User: A lysine on one target helix lies close to two phenylalanines, putting a charge beside an oily patch. The target is a Flavobacterium type II toxin-antitoxin toxin of the RelE/ParE family, and the binder is a nanobody.

Target: MVKEVVWSEIAELQIKLISELYELQSSKLKAKNLIKEIVTSSMVLKKFPELGTKQEVYPARNYYYRYILTGHYKLIYFISNQSIVIATVFDTRQNPEKLNIFLNENF

Starting nanobody: DVQLVESGGGVVQPGGSLRLSCVASGYSIRYYNMGWYRQAPGKEREKVAHILPSGSAGYADSAKGRFTISRDESKNTVYLQMNSLRPEDTAAYYCRAIDLLSFTSYWGQGTLVTVSS

Folding the sequences together gives this model.
Amino acid sequence: MVKEVVWSEIAELQIKLISELYELQSSKLKAKNLIKEIVTSSMVLKKFPELGTKQEVYPARNYYYRYILTGHYKLIYFISNQSIVIATVFDTRQNPEKLNIFLNENF
Amino acid sequence: DVQLVESGGGVVQPGGSLRLSCVASGYSIRYYNMGWYRQAPGKEREKVAHILPSGSAGYADSAKGRFTISRDESKNTVYLQMNSLRPEDTAAYYCRAIDLLSFTSYWGQGTLVTVSS
């Protein structure tokens, strides 16, 4: 059975902000292509939910997070009963501790 | 860097109401998950409420039904409407902005709320 890929509210907002910033720095077309690449790479998870690498989180969490890479972005996700939830989009060029903090806090 | 200034604290009787304001400068609040936290003497700082740029809000159990967080991007301000106040709501209240892309946190200096009979 194919699971639905669902984007968290935070992840949706992040995509919008990444698109806006990239459009200002480059072009509308290039921003569109970046977002298409990010979203398209997540679609493989519909058929292969466990494809991503396990994401370490400290201290231990109830969820098992995984990630896939698209360019310099990690798409952090977890698998629930009927869906794959994209929790956040993380730019790997920044301090990785910021990701750990995010994954331990409730937004 | 965004800078946050809280106001609206004061002394109020139980059952009363207060409205806190957090004015942001430097950057638009559209880039942040905005929230209110509080710290009573001798206790750890705790989340009270947050609000996303979409308007979606979340509340701690102690605040549900009594407090309302809101945002006004045109004034670059976040509010906390506090109704039916109780003595246990006495605390310093802090505004927090969490950058949605970098997850960096920024804090205000706080505003004191005292609820006394």
């Amino acid at each position: 059975m194919v699971k639905e890929v669902v984007w968290s509210e935070i992840a949706e907002l992040q995509i919008k902000l990444i698109s806006e910033l990239y459009e200002l720095q480059s072009s509308k077309l290039k921003a569109k292509n970046l977002i298409k690449e990010i979203v398209t790479s997540s679609m493989v998870l519909k058929k292969f939910p466990e494809l991503g690498t396990k994401q370490e989180v400290y201290p231990a969490r109830n969820y098992y997070y995984r990630y896939i890479l698209t360019g310099h972005y990690k798409l952090i996700y977890f698998i629930s009963n009927q869906s794959i939830v994209i929790a956040t989009v993380f730019d790997t060029r920044q301090n990785p501790e910021k990701l750990n903090i995010f994954l331990n806090e409730n937004f | 860097d965004v800078q946050l200034v809280e106001s609206g604290g004061g002394v109020v009787q139980p059952g009363g109401s207060l409205r806190l304001s957090c004015v942001a400068s430097g950057y638009s609040i559209r880039y942040y998950n905005m929230g209110w936290y509080r710290q009573a003497p001798g206790k750890e700082r705790e989340k009270v409420a947050h609000i996303l740029p979409s308007g979606s809000a979340g509340y701690a159990d102690s605040a549900k039904g009594r407090f309302t967080i809101s945002r006004d991007e045109s004034k670059n301000t976040v509010y906390l409407q506090m109704n039916s106040l109780r003595p246990e709501d006495t605390a310093a209240y802090y505004c927090r902005a969490i950058d949605l892309l970098s997850f960096t946190s920024y804090w205000g200096q706080g505003t004191l709320v005292t609820v006394s009979s």

How do they meet?

Expert: All structures and binding effects here come from computation, not measurement. Numbering runs sequentially along each chain, without an antibody scheme. That lysine is target K98, and the nanobody's CDR3 rests against it and target F90 and F102. All three CDRs touch a target helix carrying E9, L13 and L17.

User: What do the nanobody edits N33F and L101F do?

Expert: They bring a large predicted loss, with no reliable pose. Originally, N33 in CDR1 grazes target F107, while L101 in CDR3 nestles against target Q14, L17 and I18. Either ring might crowd the interface.

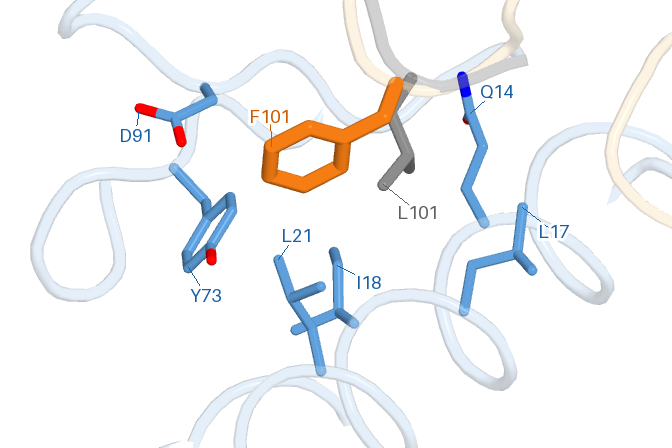
L101F near target Q14, L17 and I18, with the old side chain gray, the new one orange and target residues blue. Throughout, dashed lines are the polar contacts of just the one model drawn; the discussion ignores those that don't recur across predictions.

User: How about R30V, S56Q and F103Y?

Expert: This design is far inferior by the score, and its placement is uncertain. Valine cannot keep CDR1 R30's salt bridge to target E20, glutamine lengthens a CDR2 side chain that hydrogen-bonds to target E9, and tyrosine brings a hydroxyl toward target F90 and F102.

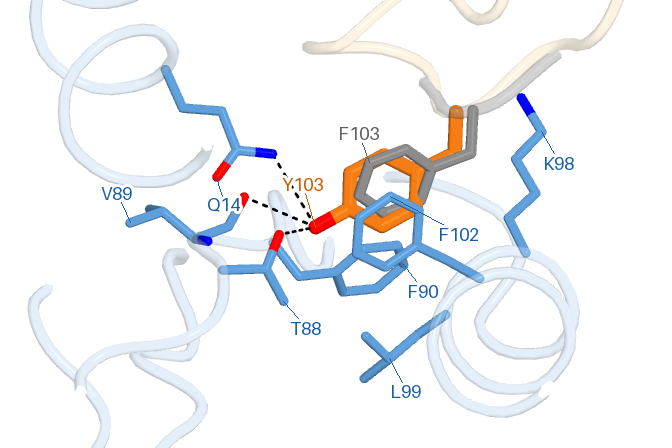
F103Y beside target F90, K98 and F102.

User: And Y31W, P53L and L100P?

Expert: They are predicted to weaken binding greatly, and no convincing pose emerges. Y31 and L100 originally touch target L17, and P53 touches target L13. L100's backbone also hydrogen-bonds to target Q14, an arrangement proline could disturb.

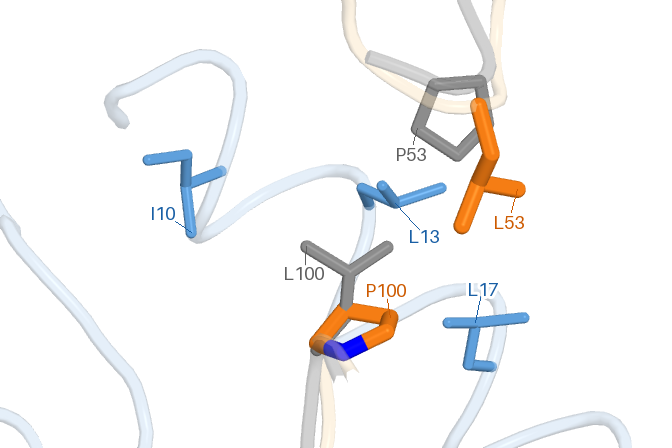
L100P and P53L near target I10, L13 and L17.

User: What if CDR3 takes L100W, S102E and F103L?

Expert: The predicted loss is large, with the pose unresolved. Tryptophan may be too bulky against target L17, though the design also trims the ring at 103 and adds charge where S102 brushed target Q94 and K98.

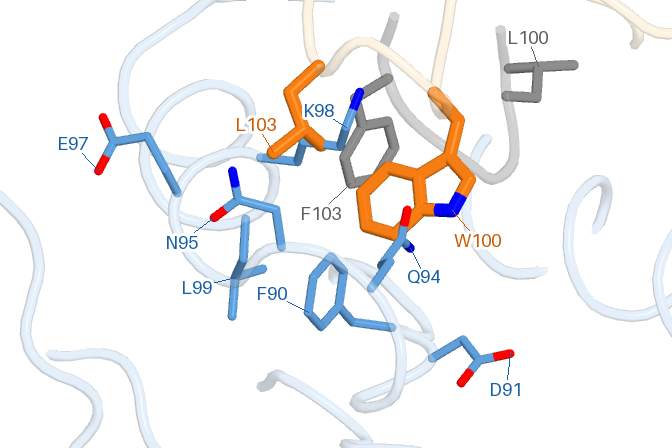
F103L and L100W, laid onto the earlier pose, near target F90, Q94 and K98.

User: What comes of H50D, S54N and S102H?

Expert: Predicted binding is about unchanged, so the start remains the best design so far. In CDR2, position 50 makes no lasting contact either way, and 54 trades a hydrogen bond to target E9 for contact with target L13. H102 gains a backbone hydrogen bond to target K98.

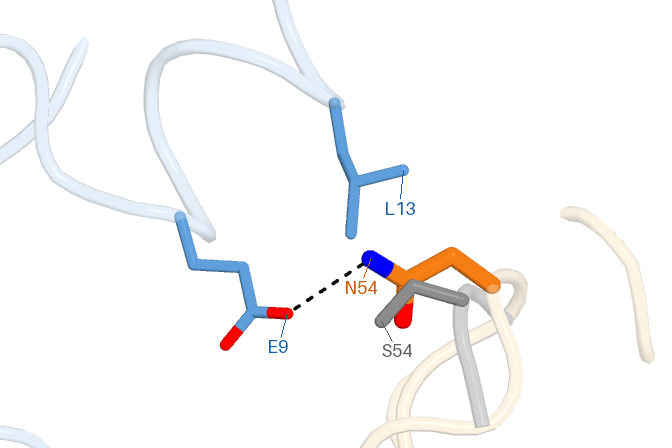
S54N beside target E9 and L13.

User: What about R30S with T104D?

Expert: The score is essentially level, and neither edit is kept. The salt bridge to target E20 disappears, while CDR3 position 104 turns its hydrogen bond with target K98 into a salt bridge. The two may offset each other.

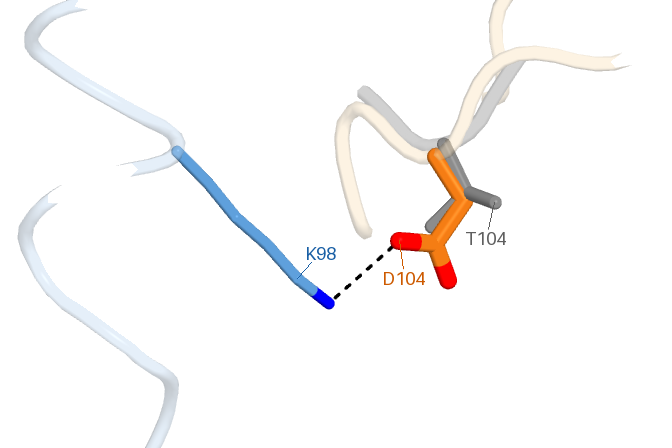
T104D beside target K98.

User: How do R96H, L101W and F103Y fare?

Expert: They are predicted to diminish binding sharply, leaving no trustworthy pose. Histidine is shorter than arginine and mostly neutral, so it probably cannot sustain CDR3 R96's salt bridge to target E105. The larger rings could also clash.

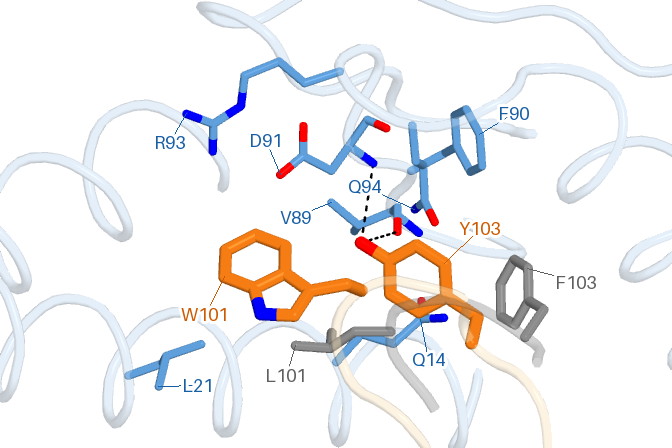
F103Y and L101W near target Q14, L21, F90 and Q94.

User: Suppose S54N, F103L and T104D are combined.

Expert: That is a predicted gain, and it becomes the best design so far. L103 keeps the ring's contacts with target F90, K98 and F102. D104 forms a salt bridge with target K98, which S102's backbone now hydrogen-bonds to as well. N54 leaves target E9 for L13, which P53 stops touching. The lysine looks better held, but no single edit can take the credit.

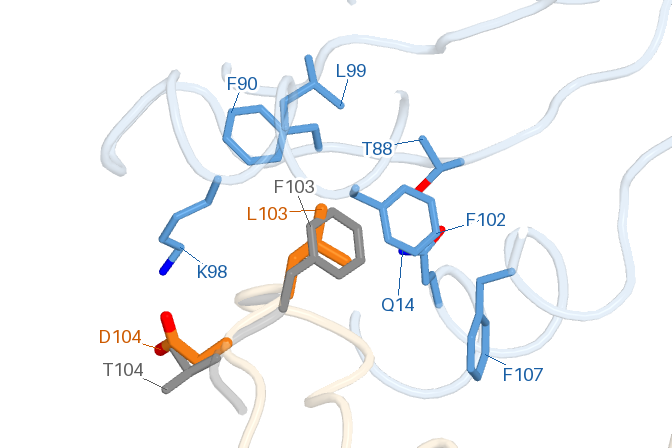
F103L and T104D near target F90, K98 and F102.

User: From there, what do N33Q and L100S do?

Expert: Binding is predicted to weaken greatly. Q33 presses closer to target I10, and S100 keeps the backbone bond to target Q14 but touches target L13 instead of L17. Nanobody L52 and N54 lose target L13, and R30 loses its salt bridge, suggesting a wider loosening.

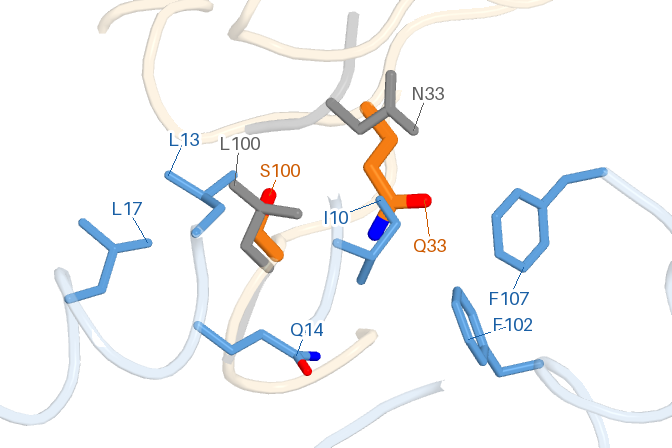
L100S and N33Q near target I10, L13, Q14 and L17.

User: And H50V with L52Y in CDR2?

Expert: By the score, this design is far inferior. Y52 touches target E9, I10 and L13 just as leucine does, and position 50 still has no stable partner. The contacts don't explain the drop.

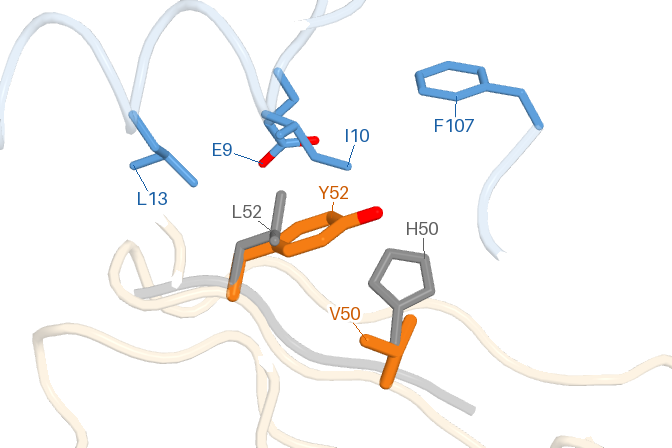
L52Y and H50V near target E9, I10 and L13.

User: What happens with S56Y and R96K?

Expert: They give a predicted loss. K96 preserves the salt bridge to target E105, while Y56 leans on target E9 without serine's hydrogen bond. Losing that bond may matter, as may lysine's different reach.

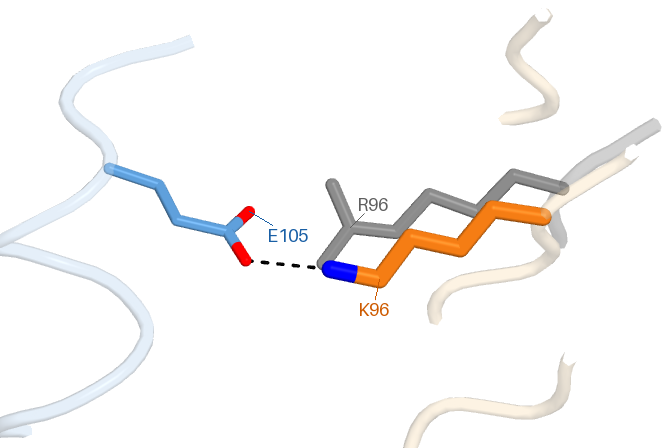
R96K beside target E105.

User: What about N33Y and N54D?

Expert: The pair is predicted to diminish binding severely, and the pose is in doubt. Tyrosine adds bulk where N33 skims target I10. Aspartate puts a negative charge where N54 meets target L13, possibly repelling target E9 nearby.

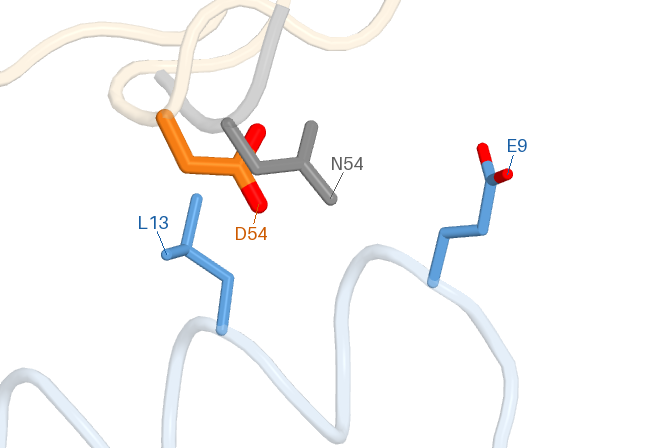
N54D beside target E9 and L13.

User: How does R96Y with S102P compare?

Expert: It is inferior by the score, and the nanobody sits differently. Y96 touches target L24, with the bridge to target E105 gone. P102 loses the backbone bond to target K98. Those polar links may help set the orientation.

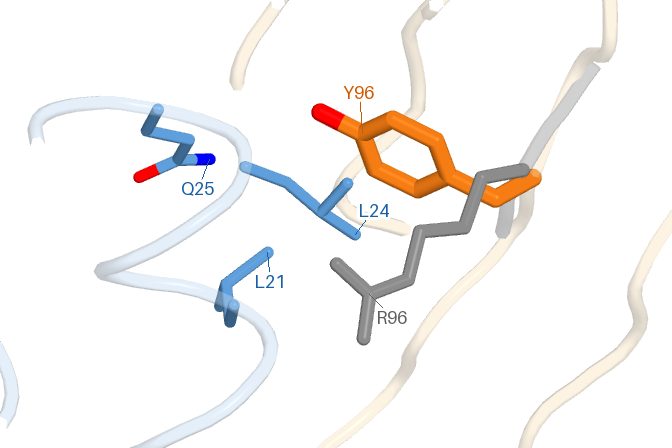
R96Y near target L21, L24 and Q25, with the old binder laid onto the new pose.

User: And S56R, L101R and S102E?

Expert: A large predicted loss follows, although R56 forms a salt bridge with target E9. R101 keeps target L17 but gives up I18, L21 and the backbone bond to Q94. E102's backbone bonds to target Q94 instead of K98. A charge at 101 probably suits this oily patch poorly.

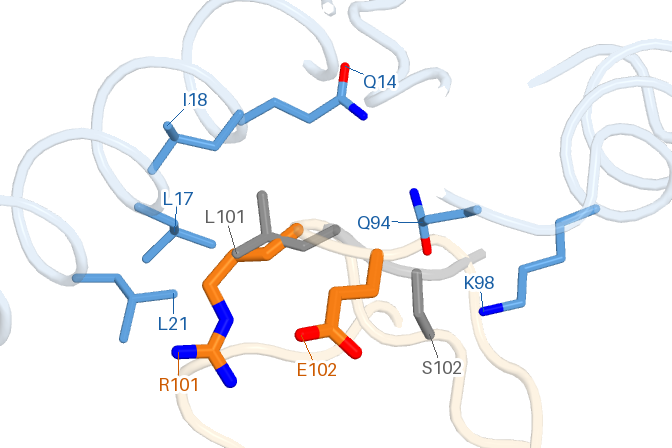
L101R and S102E near target L17, I18, L21, Q94 and K98.

User: What do N33L and G58K do?

Expert: They are predicted to strengthen binding, and both carry forward. L33 lies against target F102, a natural partner for leucine, whereas asparagine only grazed target I10. K58 in CDR2 has no steady contact. Framework Y37 and K47 gain hydrogen bonds to target E105, and K47 also to target N106, while L101 loses its bond to target Q94. The new nonpolar contact is a plausible cause, but is not isolated.

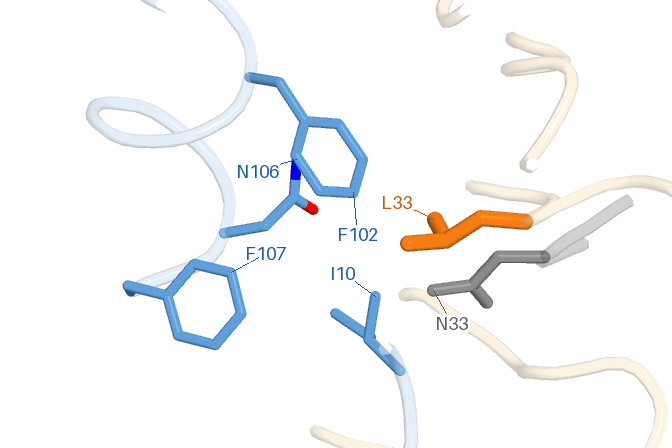
N33L near target I10, F102, N106 and F107.

User: With those in place, how do N54M and L101Y fare?

Expert: They are predicted to weaken binding. M54 still touches target L13. Y101 hydrogen-bonds to target D91 and touches I18 and L21, but leaves L17. Nanobody L100 also loses target L17, and L33 loses target F102, so the ring may displace its neighbors.

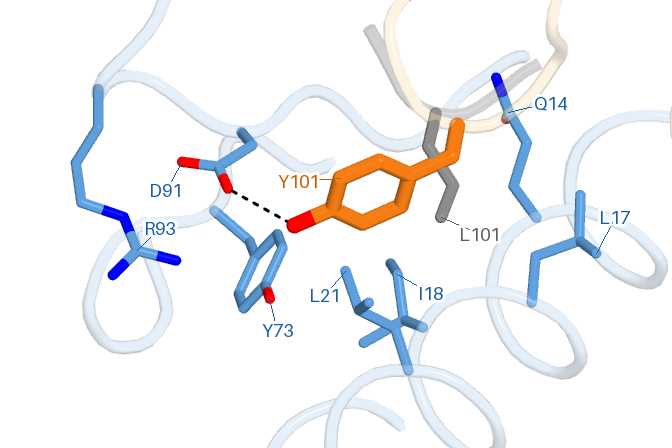
L101Y near target L17, I18, L21 and D91.

User: What about D99H and S102T in CDR3?

Expert: This design is superior by the score and becomes the best design so far. Position 99 has no persistent contact before or after, and T102 keeps the backbone bond to target K98. L101 regains target Q14, L21 and its bond to Q94, though Y37 loses target E105. The edits may work indirectly, by shaping the loop.

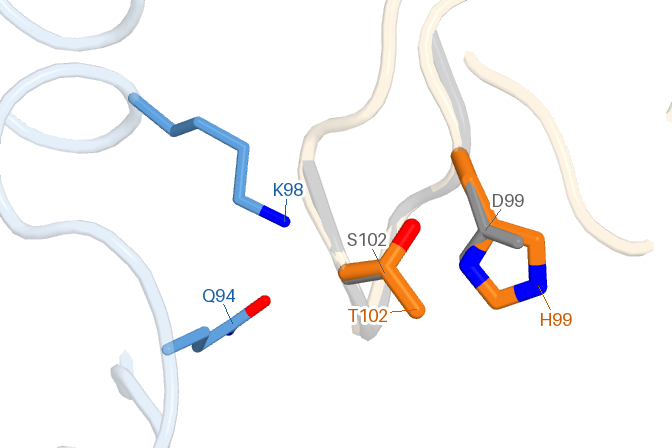
S102T and D99H near target Q94 and K98.

User: And N54Y with D104W?

Expert: The result is a predicted loss. Y54 keeps contact with target L13, but W104 hardly reaches target K98, and L101 slips off target L21. Losing aspartate's salt bridge to the lysine is a likely contributor.

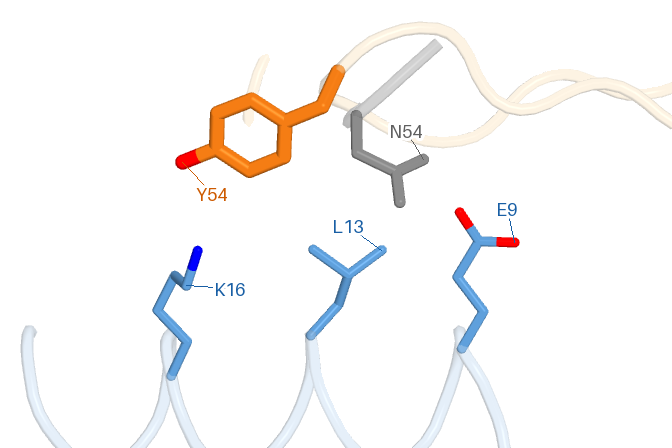
N54Y near target E9, L13 and K16.

User: What do L33S, I98T and L101N do?

Expert: They are predicted to diminish binding greatly. S33 loses target F102, though T98 in CDR3 still touches it. N101 hydrogen-bonds to target Q14's backbone but abandons I18 and L21, and L100 shifts from target L17 to L13. Polar side chains seem to cover these nonpolar surfaces poorly.

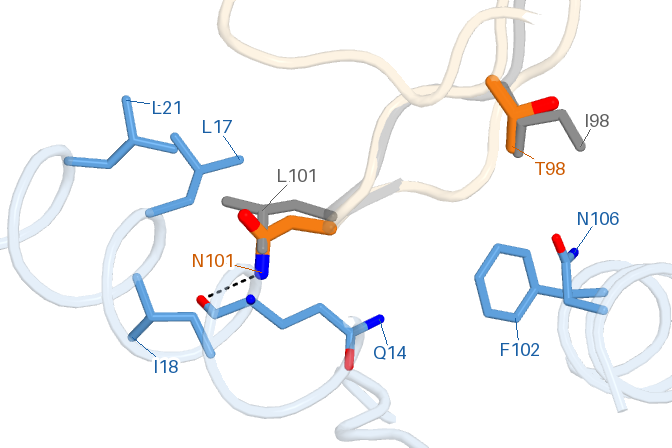
L101N and I98T near target Q14, L17, I18 and F102.

User: Which design is best overall?

Expert: The one carrying N33L, S54N, G58K, D99H, S102T, F103L and T104D. It is far superior to the start by the score, with a confidently predicted interface.

Final nanobody: DVQLVESGGGVVQPGGSLRLSCVASGYSIRYYLMGWYRQAPGKEREKVAHILPNGSAKYADSAKGRFTISRDESKNTVYLQMNSLRPEDTAAYYCRAIHLLTLDSYWGQGTLVTVSS

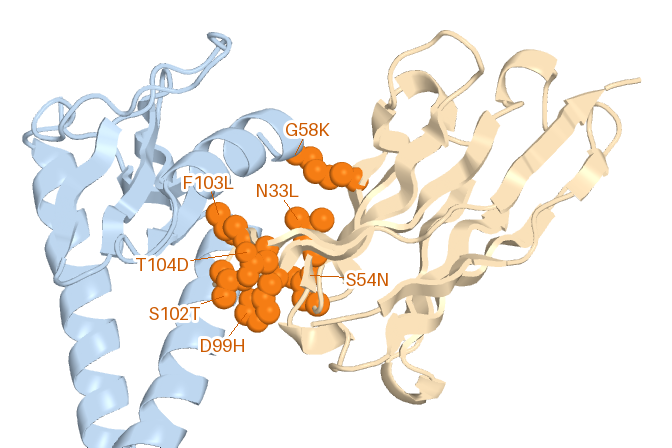
The final complex, with the target pale blue, the nanobody pale orange and side chains that differ from the start as orange spheres.

User: So what does this target want from a binder?

Expert: The predictions favor aliphatic side chains on two nonpolar patches. Nanobody L52, L100 and L101, helped by Y31 and N54, cover the target helix from I10 to L21. Nanobody L33, I98 and L103 gather around target F102, with L103 also reaching F90.

Around those patches, they favor matched polar partners: aspartate at 104 and the backbone at 102 for target K98, arginine at 96 for target E105, and serine at 56 for target E9. Nanobody R30 pairs with target E20, though one design loses it without a net cost.

They disfavor aromatic rings at nanobody 33, 52, 100 and 101, polar or charged replacements for L100 and L101, and proline at 100 or 102. Every design combines edits, so these preferences are inferences, and a new hydrogen bond or salt bridge does not guarantee a predicted gain.